# A nanobody against a subtilisin inhibitor domain

The target was a subtilisin inhibitor domain-containing protein from Actinoplanes: MIGLAATLAAVAGAAGPAAADTGDSGPRGAAHSKLTLTYQAKVVHLTCRPAGGDHPRPVQACATLRDIDGNPSRLKPGDAFCMLLYAPVTARVQGTWEGRSVRWQQTYGNSCEMARATGVLFQF

The starting binder was a nanobody: QVQLQESGGGLVQPGGSLRLSCAASGDVSLIIQIGWYRQSPGKQRELVATIDVFGNTNHVYSVKGRFTISRENAKNAWYLQMNSLKPEDTGVYYCHAGLWTGKQSWGQGTQVTVSS

Here is the predicted structure of the unmutated complex.
Amino acid sequence: MIGLAATLAAVAGAAGPAAADTGDSGPRGAAHSKLTLTYQAKVVHLTCRPAGGDHPRPVQACATLRDIDGNPSRLKPGDAFCMLLYAPVTARVQGTWEGRSVRWQQTYGNSCEMARATGVLFQF
Amino acid sequence: QVQLQESGGGLVQPGGSLRLSCAASGDVSLIIQIGWYRQSPGKQRELVATIDVFGNTNHVYSVKGRFTISRENAKNAWYLQMNSLKPEDTGVYYCHAGLWTGKQSWGQGTQVTVSS
Repeated sequence: MIGLAATLAAVAGAAGPAAADTGDSGPRGAAHSKLTLTYQAKVVHLTCRPAGGDHPRPVQACATLRDIDGNPSRLKPGDAFCMLLYAPVTARVQGTWEGRSVRWQQTYGNSCEMARATGVLFQF
Repeated sequence: QVQLQESGGGLVQPGGSLRLSCAASGDVSLIIQIGWYRQSPGKQRELVATIDVFGNTNHVYSVKGRFTISRENAKNAWYLQMNSLKPEDTGVYYCHAGLWTGKQSWGQGTQVTVSS
């Protein structure tokens, strides 16, 4: 009555879709930058070109990094008013910026000083 | 500019509690840090507690464990909960805002008196 054995050939692995289209700088490739930003127990993942990840403002964060050529050691404090209260905090950036490895951390005297030095990067 | 208005001061017995409020208006997105200061008669204005844009708080030693600074996220308002009040806590309490522009703003102050 009913009885056909189904035979299926082995499935060769198929390549998934290529990485999302990125900005043009000669040969096309995947996201140009992937960074992990850490402040105390908070962790966000940021991509640039294209801007993305779970940072709340990835476009602005990428613009900040672009202005300093992906080198957080070039961050300079702005003019914000911070009280002289010692309560140290540490910010970290790890990953790759346009193919270059990034490993940076900085301890600030308090989180107000961190905010005025790092701007949008650590506003998560 | 940012304007600050304190409320909640008054007369209270030793061991009692008060909650001070600071309401902000104007360009409140300019605020990077809020502080409470106090000034006792014949003394300089002194810091009591701070809360910053990340929500981190700091309290001076003399009030640690008794006072708590906090923010109500749905409002432009900050609080100082003051418990176990002592006569030495008597003074005018001021709300202070540090701004991203490098400027600062002060409230008018609210009187706290701890007396039998």

The site combined a target loop, D79 to L85, with a helical stretch from S111 to A115, flanked by Y39, F122 and Q123. The binder's CDR3 ran along the loop, while CDR1 and CDR2 reached the helix. Residues are numbered sequentially along each chain, without an antibody numbering scheme. All structures and binding outcomes here were computed, and none was measured.

## CDR3 and the target loop

The first mutant combined W100N and T101Y. Binder W100 had shared a backbone hydrogen bond with target A80 and leaned on A115, while T101 grazed D79. The mutant was predicted to be a far poorer binder than the starting design. It could not be placed reliably on the target, and neither change could be blamed individually.

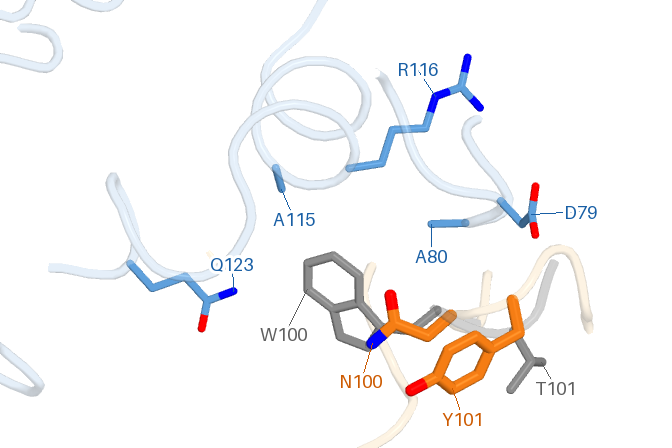
W100N and T101Y laid onto the earlier pose near target D79, A80 and A115, with old side chains gray, new ones orange and target residues blue. Throughout, dashed lines are the polar contacts of just the one model drawn; some don't hold up in repeat predictions, and the text doesn't count them.

Next came D52N, N58D and G102N. Binder D52 had hydrogen-bonded to target S111, N58 lay against L85, and G102 paired its backbone with that of D79. The complex was expected to form much less readily, and its geometry was uncertain. Losing the charge at 52, adding one beside a leucine, or restricting the glycine's backbone might each have contributed.

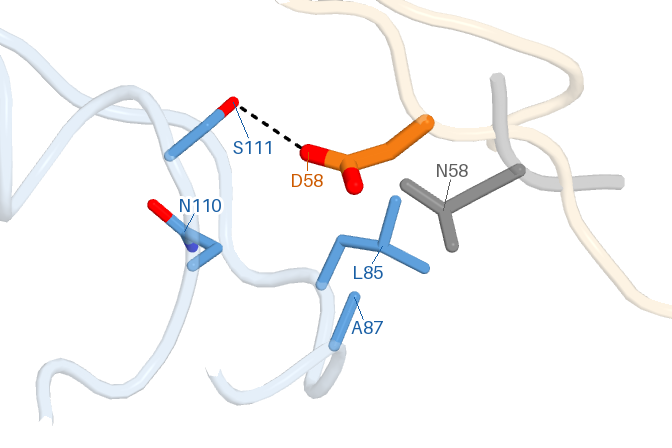
N58D with target L85, A87, N110 and S111.

V28T and L99F followed. Binder V28 had no lasting target contact, and L99 made a backbone hydrogen bond with target F81. The pair favored predicted binding and was carried forward. T28 still made no lasting contact, F99 kept the backbone bond, and binder N56 lost its hydrogen bond to target Y39. The contacts did not explain the gain.

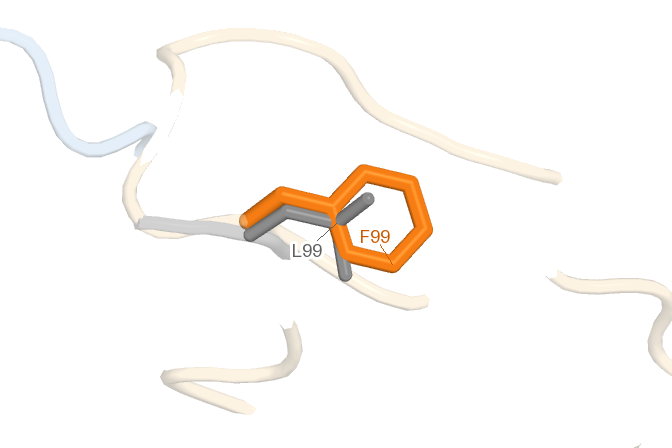
L99F, with no target residue close enough to be drawn.

## CDR1 and CDR3 around target A80 to M83

I32Y replaced a binder side chain that rested on target A80 and C112. In the calculation it badly hurt binding relative to the best design so far, and no convincing complex emerged. The space between loop and helix probably suited a compact aliphatic group better than a long, hydroxyl-bearing ring.

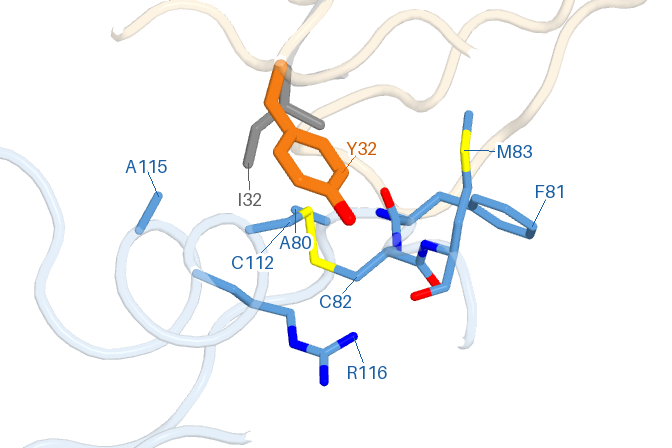
I32Y laid onto the earlier pose, with target A80, F81, M83, C112 and A115.

F99Y came with T101V. Binder F99 had bonded to target F81 through the backbone, and T101 only brushed D79. This was likely a much poorer binder, with no dependable modeled pose. The changes added one hydroxyl and removed another, and the sparse earlier contacts offered no explanation.

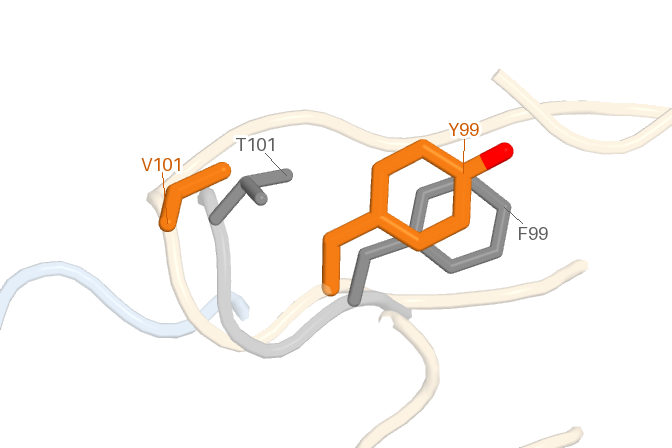
F99Y and T101V, with no target residue near enough to be drawn.

H96Y and F99M altered the binder histidine lying against target F81 and M83, and the residue paired with the F81 backbone. The complex was predicted to form far less readily, and its arrangement was unresolved. Tyrosine may have crowded the loop, though the methionine could also have mattered.

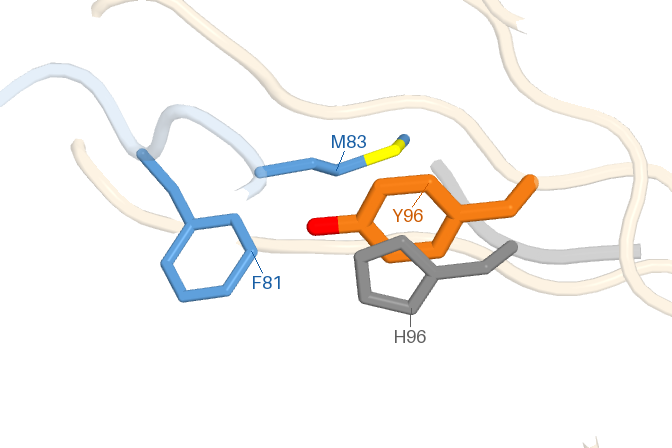
H96Y with target F81 and M83.

Q33G was paired with G102T. Binder Q33 had contacted target M83 and C112 and hydrogen-bonded to the M83 backbone, while G102 bonded to the D79 backbone. The pair strongly disfavored modeled binding, leaving no trustworthy pose. Removing a side chain at 33 may have left a gap, and a branched residue at 102 may have strained CDR3.

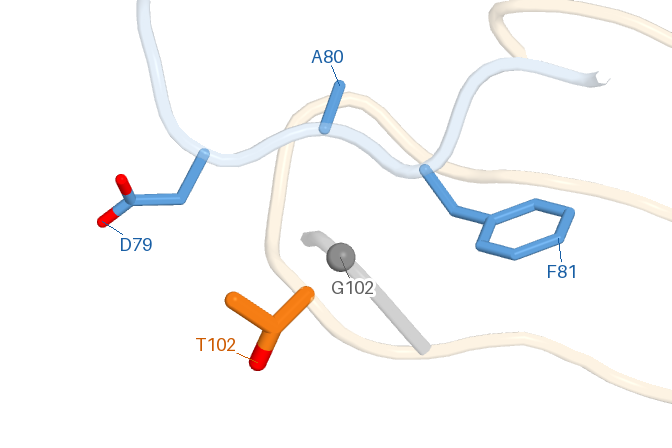
G102T with target D79, A80 and F81.

## The helix and the adjoining loop

F54L changed the binder ring that sat against target A115, F122 and Q123. It greatly helped computed binding and joined the best design so far. L54 touched target Y39, A115 and Q123. Binder D52 now lay against S111 and hydrogen-bonded to the C112 backbone, and I32 reached R116, although T50 and H96 lost contact with M83. The smaller leucine apparently let CDR2 settle closer to the helix while keeping a hydrophobic contact.

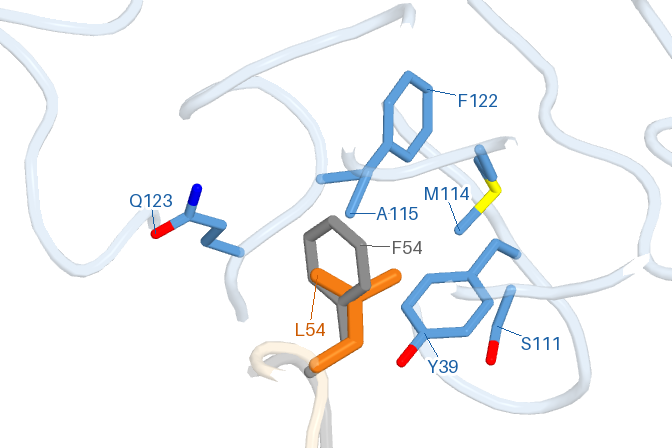
F54L with the old binder laid onto the new pose, among target Y39, S111, M114, A115, F122 and Q123.

W100N and T101Y then returned alongside N58Y. Binder N58 had touched target L85, W100 had engaged A80 and A115, and T101 skimmed D79. The prediction was for a far poorer binder than the best design so far, with no reliable placement. The pair shared with the first mutant was the natural suspect, but N58Y could not be cleared.

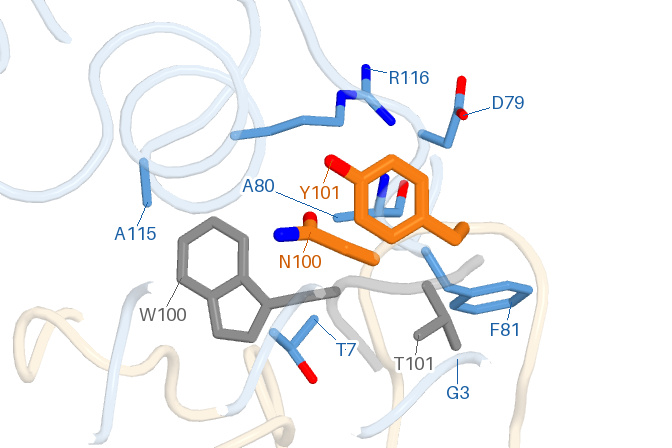
W100N and T101Y laid onto the earlier pose, near target D79, A80, F81, A115 and R116.

The next mutant combined Q33V, N56G and W100N. Binder Q33 had engaged target M83 and C112, N56 by now hydrogen-bonded to S111, and W100 held the A80 backbone and touched A115. The complex was expected to form more readily, and all three changes were kept.

The pose shifted. Binder V33 rested on target C112, and G56 scarcely reached S111. N100 lay against G78 and R116, paired backbones with D79, and hydrogen-bonded to the R116 backbone. Binder L47 gained target M83, V53 gained Q123, and L54 gained M114, while I32 left C112, Y37 left M83, and H96 left F81. Three smaller residues may have allowed the new seating, so none earned the credit alone. Since W100N was tolerated here, the earlier losses may have come from T101Y or from the absence of these partner changes.

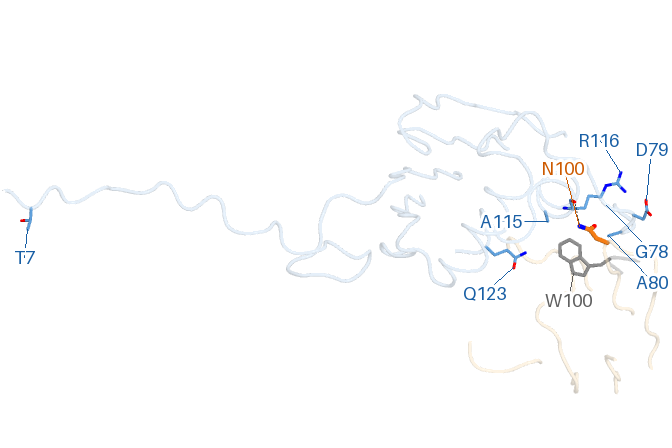
W100N with target G78, D79, A80, A115 and R116.

## The CDR1 rim

S29A, I32D and G56A were applied together. Binder S29 had grazed target R57 and Q123, I32 sat among A80, A115 and R116, and G56 just reached S111. The set heavily disfavored predicted binding, and the model could not settle on a pose. Even with R116 nearby, a carboxylate between two alanines was plausibly costly, though G56A might also have strained CDR2.

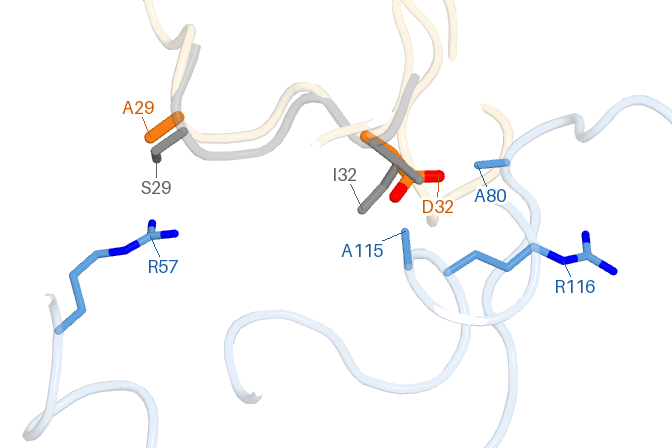
I32D and S29A laid onto the earlier pose, with target R57, A80, A115 and R116.

S29A was then evaluated alone, removing the binder hydroxyl near target R57 and Q123. It neither appreciably helped nor hurt computed binding and was not kept. A29 still brushed R57. The serine seemed dispensable, which pointed to I32D, G56A or both in the previous mutant.

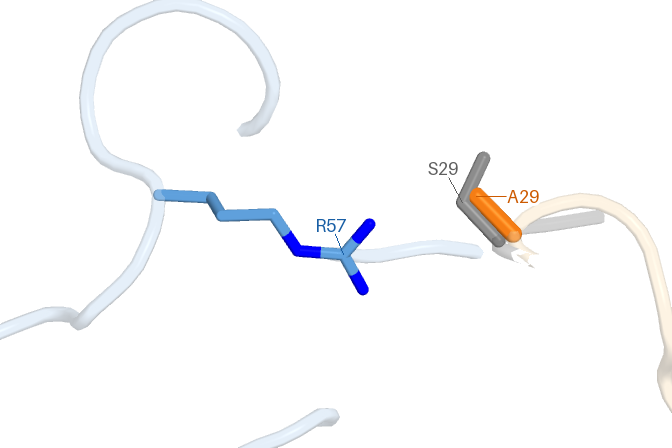
S29A beside target R57.

## CDR2 and CDR3 on either side of the helix

D52E came with F99Y and G102H. Binder D52 had nestled against target S111 and C112, hydrogen-bonding to S111 and the C112 backbone. In the shifted pose, F99 paired with the A80 backbone and G102 hardly touched D79. The mutant was likely a much poorer binder. E52 still touched C112 but lost the hydrogen bonds, and binder V33 left C112 while L54 left M114 and A115. Y99 kept its backbone bond, H102 hydrogen-bonded to D79, and N100 gained a backbone bond to G78. These gains along the loop apparently could not offset the loosened grip on the helix.

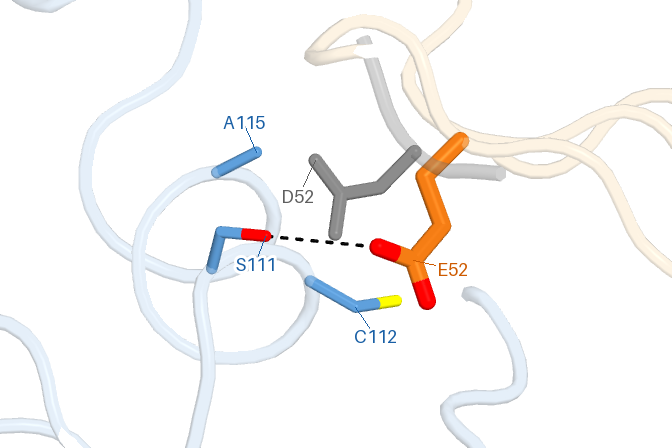
D52E with target S111, C112 and A115.

L54W replaced the binder leucine enclosed by target Y39, M114, A115, F122 and Q123. The complex was predicted to form much less readily, and no credible pose was found. With leucine ahead of phenylalanine and tryptophan faring badly, this pocket appeared to have a size limit.

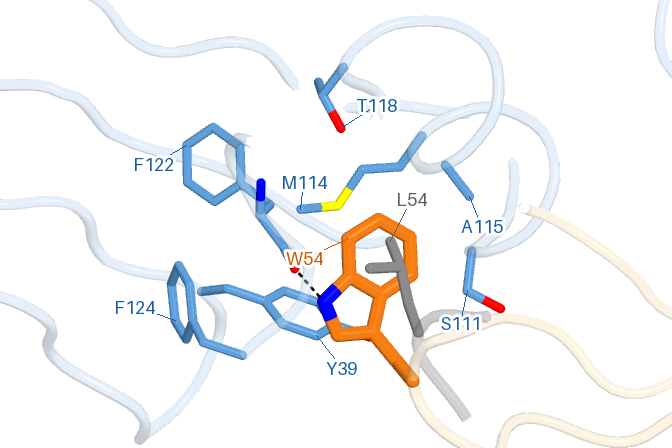
L54W among target Y39, S111, M114, A115, T118 and F122.

S29N, F99Y and N100D were combined next. Binder S29 had skirted target R57 and Q123, F99 bonded to the A80 backbone, and N100 bridged G78 and D79 to R116. The combination disfavored modeled binding. N29 gained a hydrogen bond to R57 and Y99 kept its backbone bond, but D100 retained only the pairing with D79. Aspartate cannot donate a side-chain hydrogen bond to a backbone carbonyl as asparagine can, which may explain the loss of R116 and some of the decline.

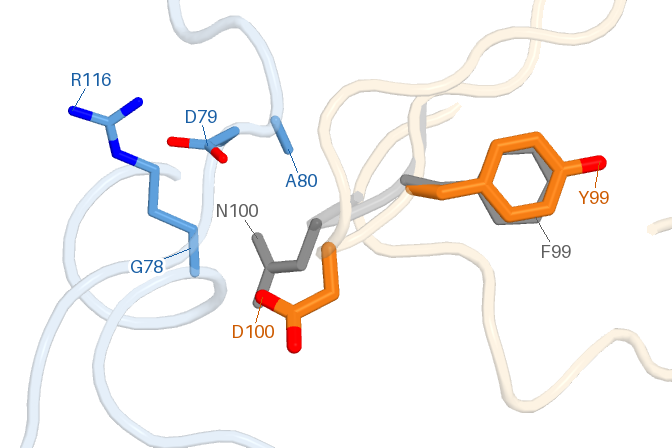
N100D and F99Y with target G78, D79, A80 and R116.

D52E on its own lengthened the binder side chain that bonded to target S111 and the C112 backbone. It severely hurt predicted binding, and the pose became uncertain. The charge was unchanged, so the extra methylene probably carried the carboxylate past its partners. This change could by itself have accounted for the loss seen with F99Y and G102H.

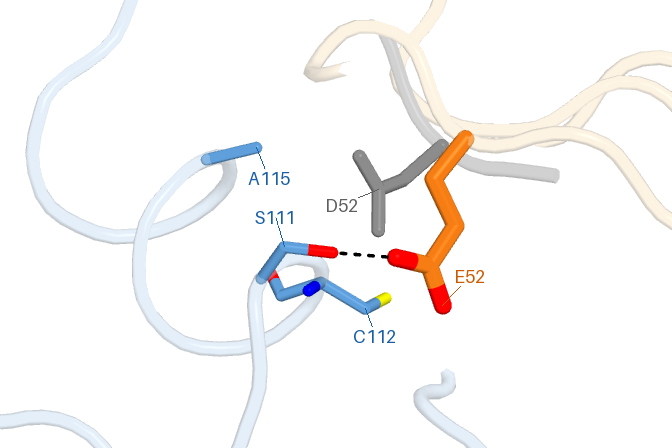
D52E with target S111, C112 and A115.

## The whole interface

The best design overall carried V28T, Q33V, F54L, N56G, L99F and W100N. It was predicted to bind far better than the starting nanobody, with a confidently modeled interface.

Its sequence was: QVQLQESGGGLVQPGGSLRLSCAASGDTSLIIVIGWYRQSPGKQRELVATIDVLGGTNHVYSVKGRFTISRENAKNAWYLQMNSLKPEDTGVYYCHAGFNTGKQSWGQGTQVTVSS

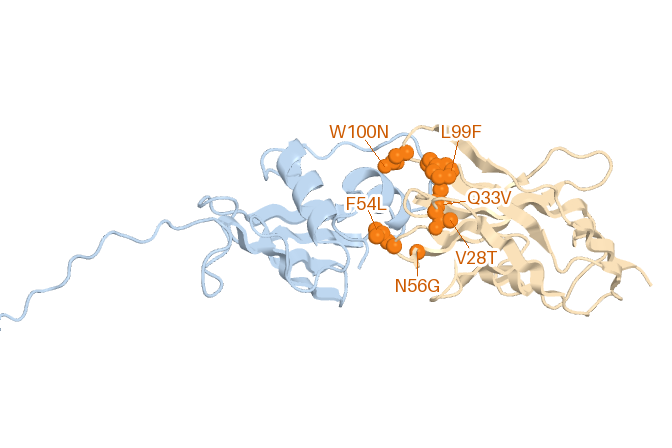
The final complex, with the target pale blue, the binder pale orange and side chains that differ from the start as orange spheres.

The predictions favored a close fit to the target helix. Its clearest requirements were a short carboxylate at binder 52 for target S111 and C112, a medium aliphatic side chain at 54 for the pocket around Y39, A115 and F122, and a compact hydrophobic residue at 32 between A80 and A115. Along the target loop, they favored backbone pairing through binder 99 and 100, with a neutral amide at 100 reaching R116. That asparagine was supported only together with V33 and G56, and F99 only together with T28. Binder L47 and N58 covered target M83, and V53 met Q123.

The predictions argued most directly against enlarging binder 32, 52 or 54. Acidic residues at 32 or 100, tyrosine at 99, and replacements of T101 or G102 also accompanied losses, though always alongside other changes. New hydrogen bonds at the rim did not make up for lost contact with the helix.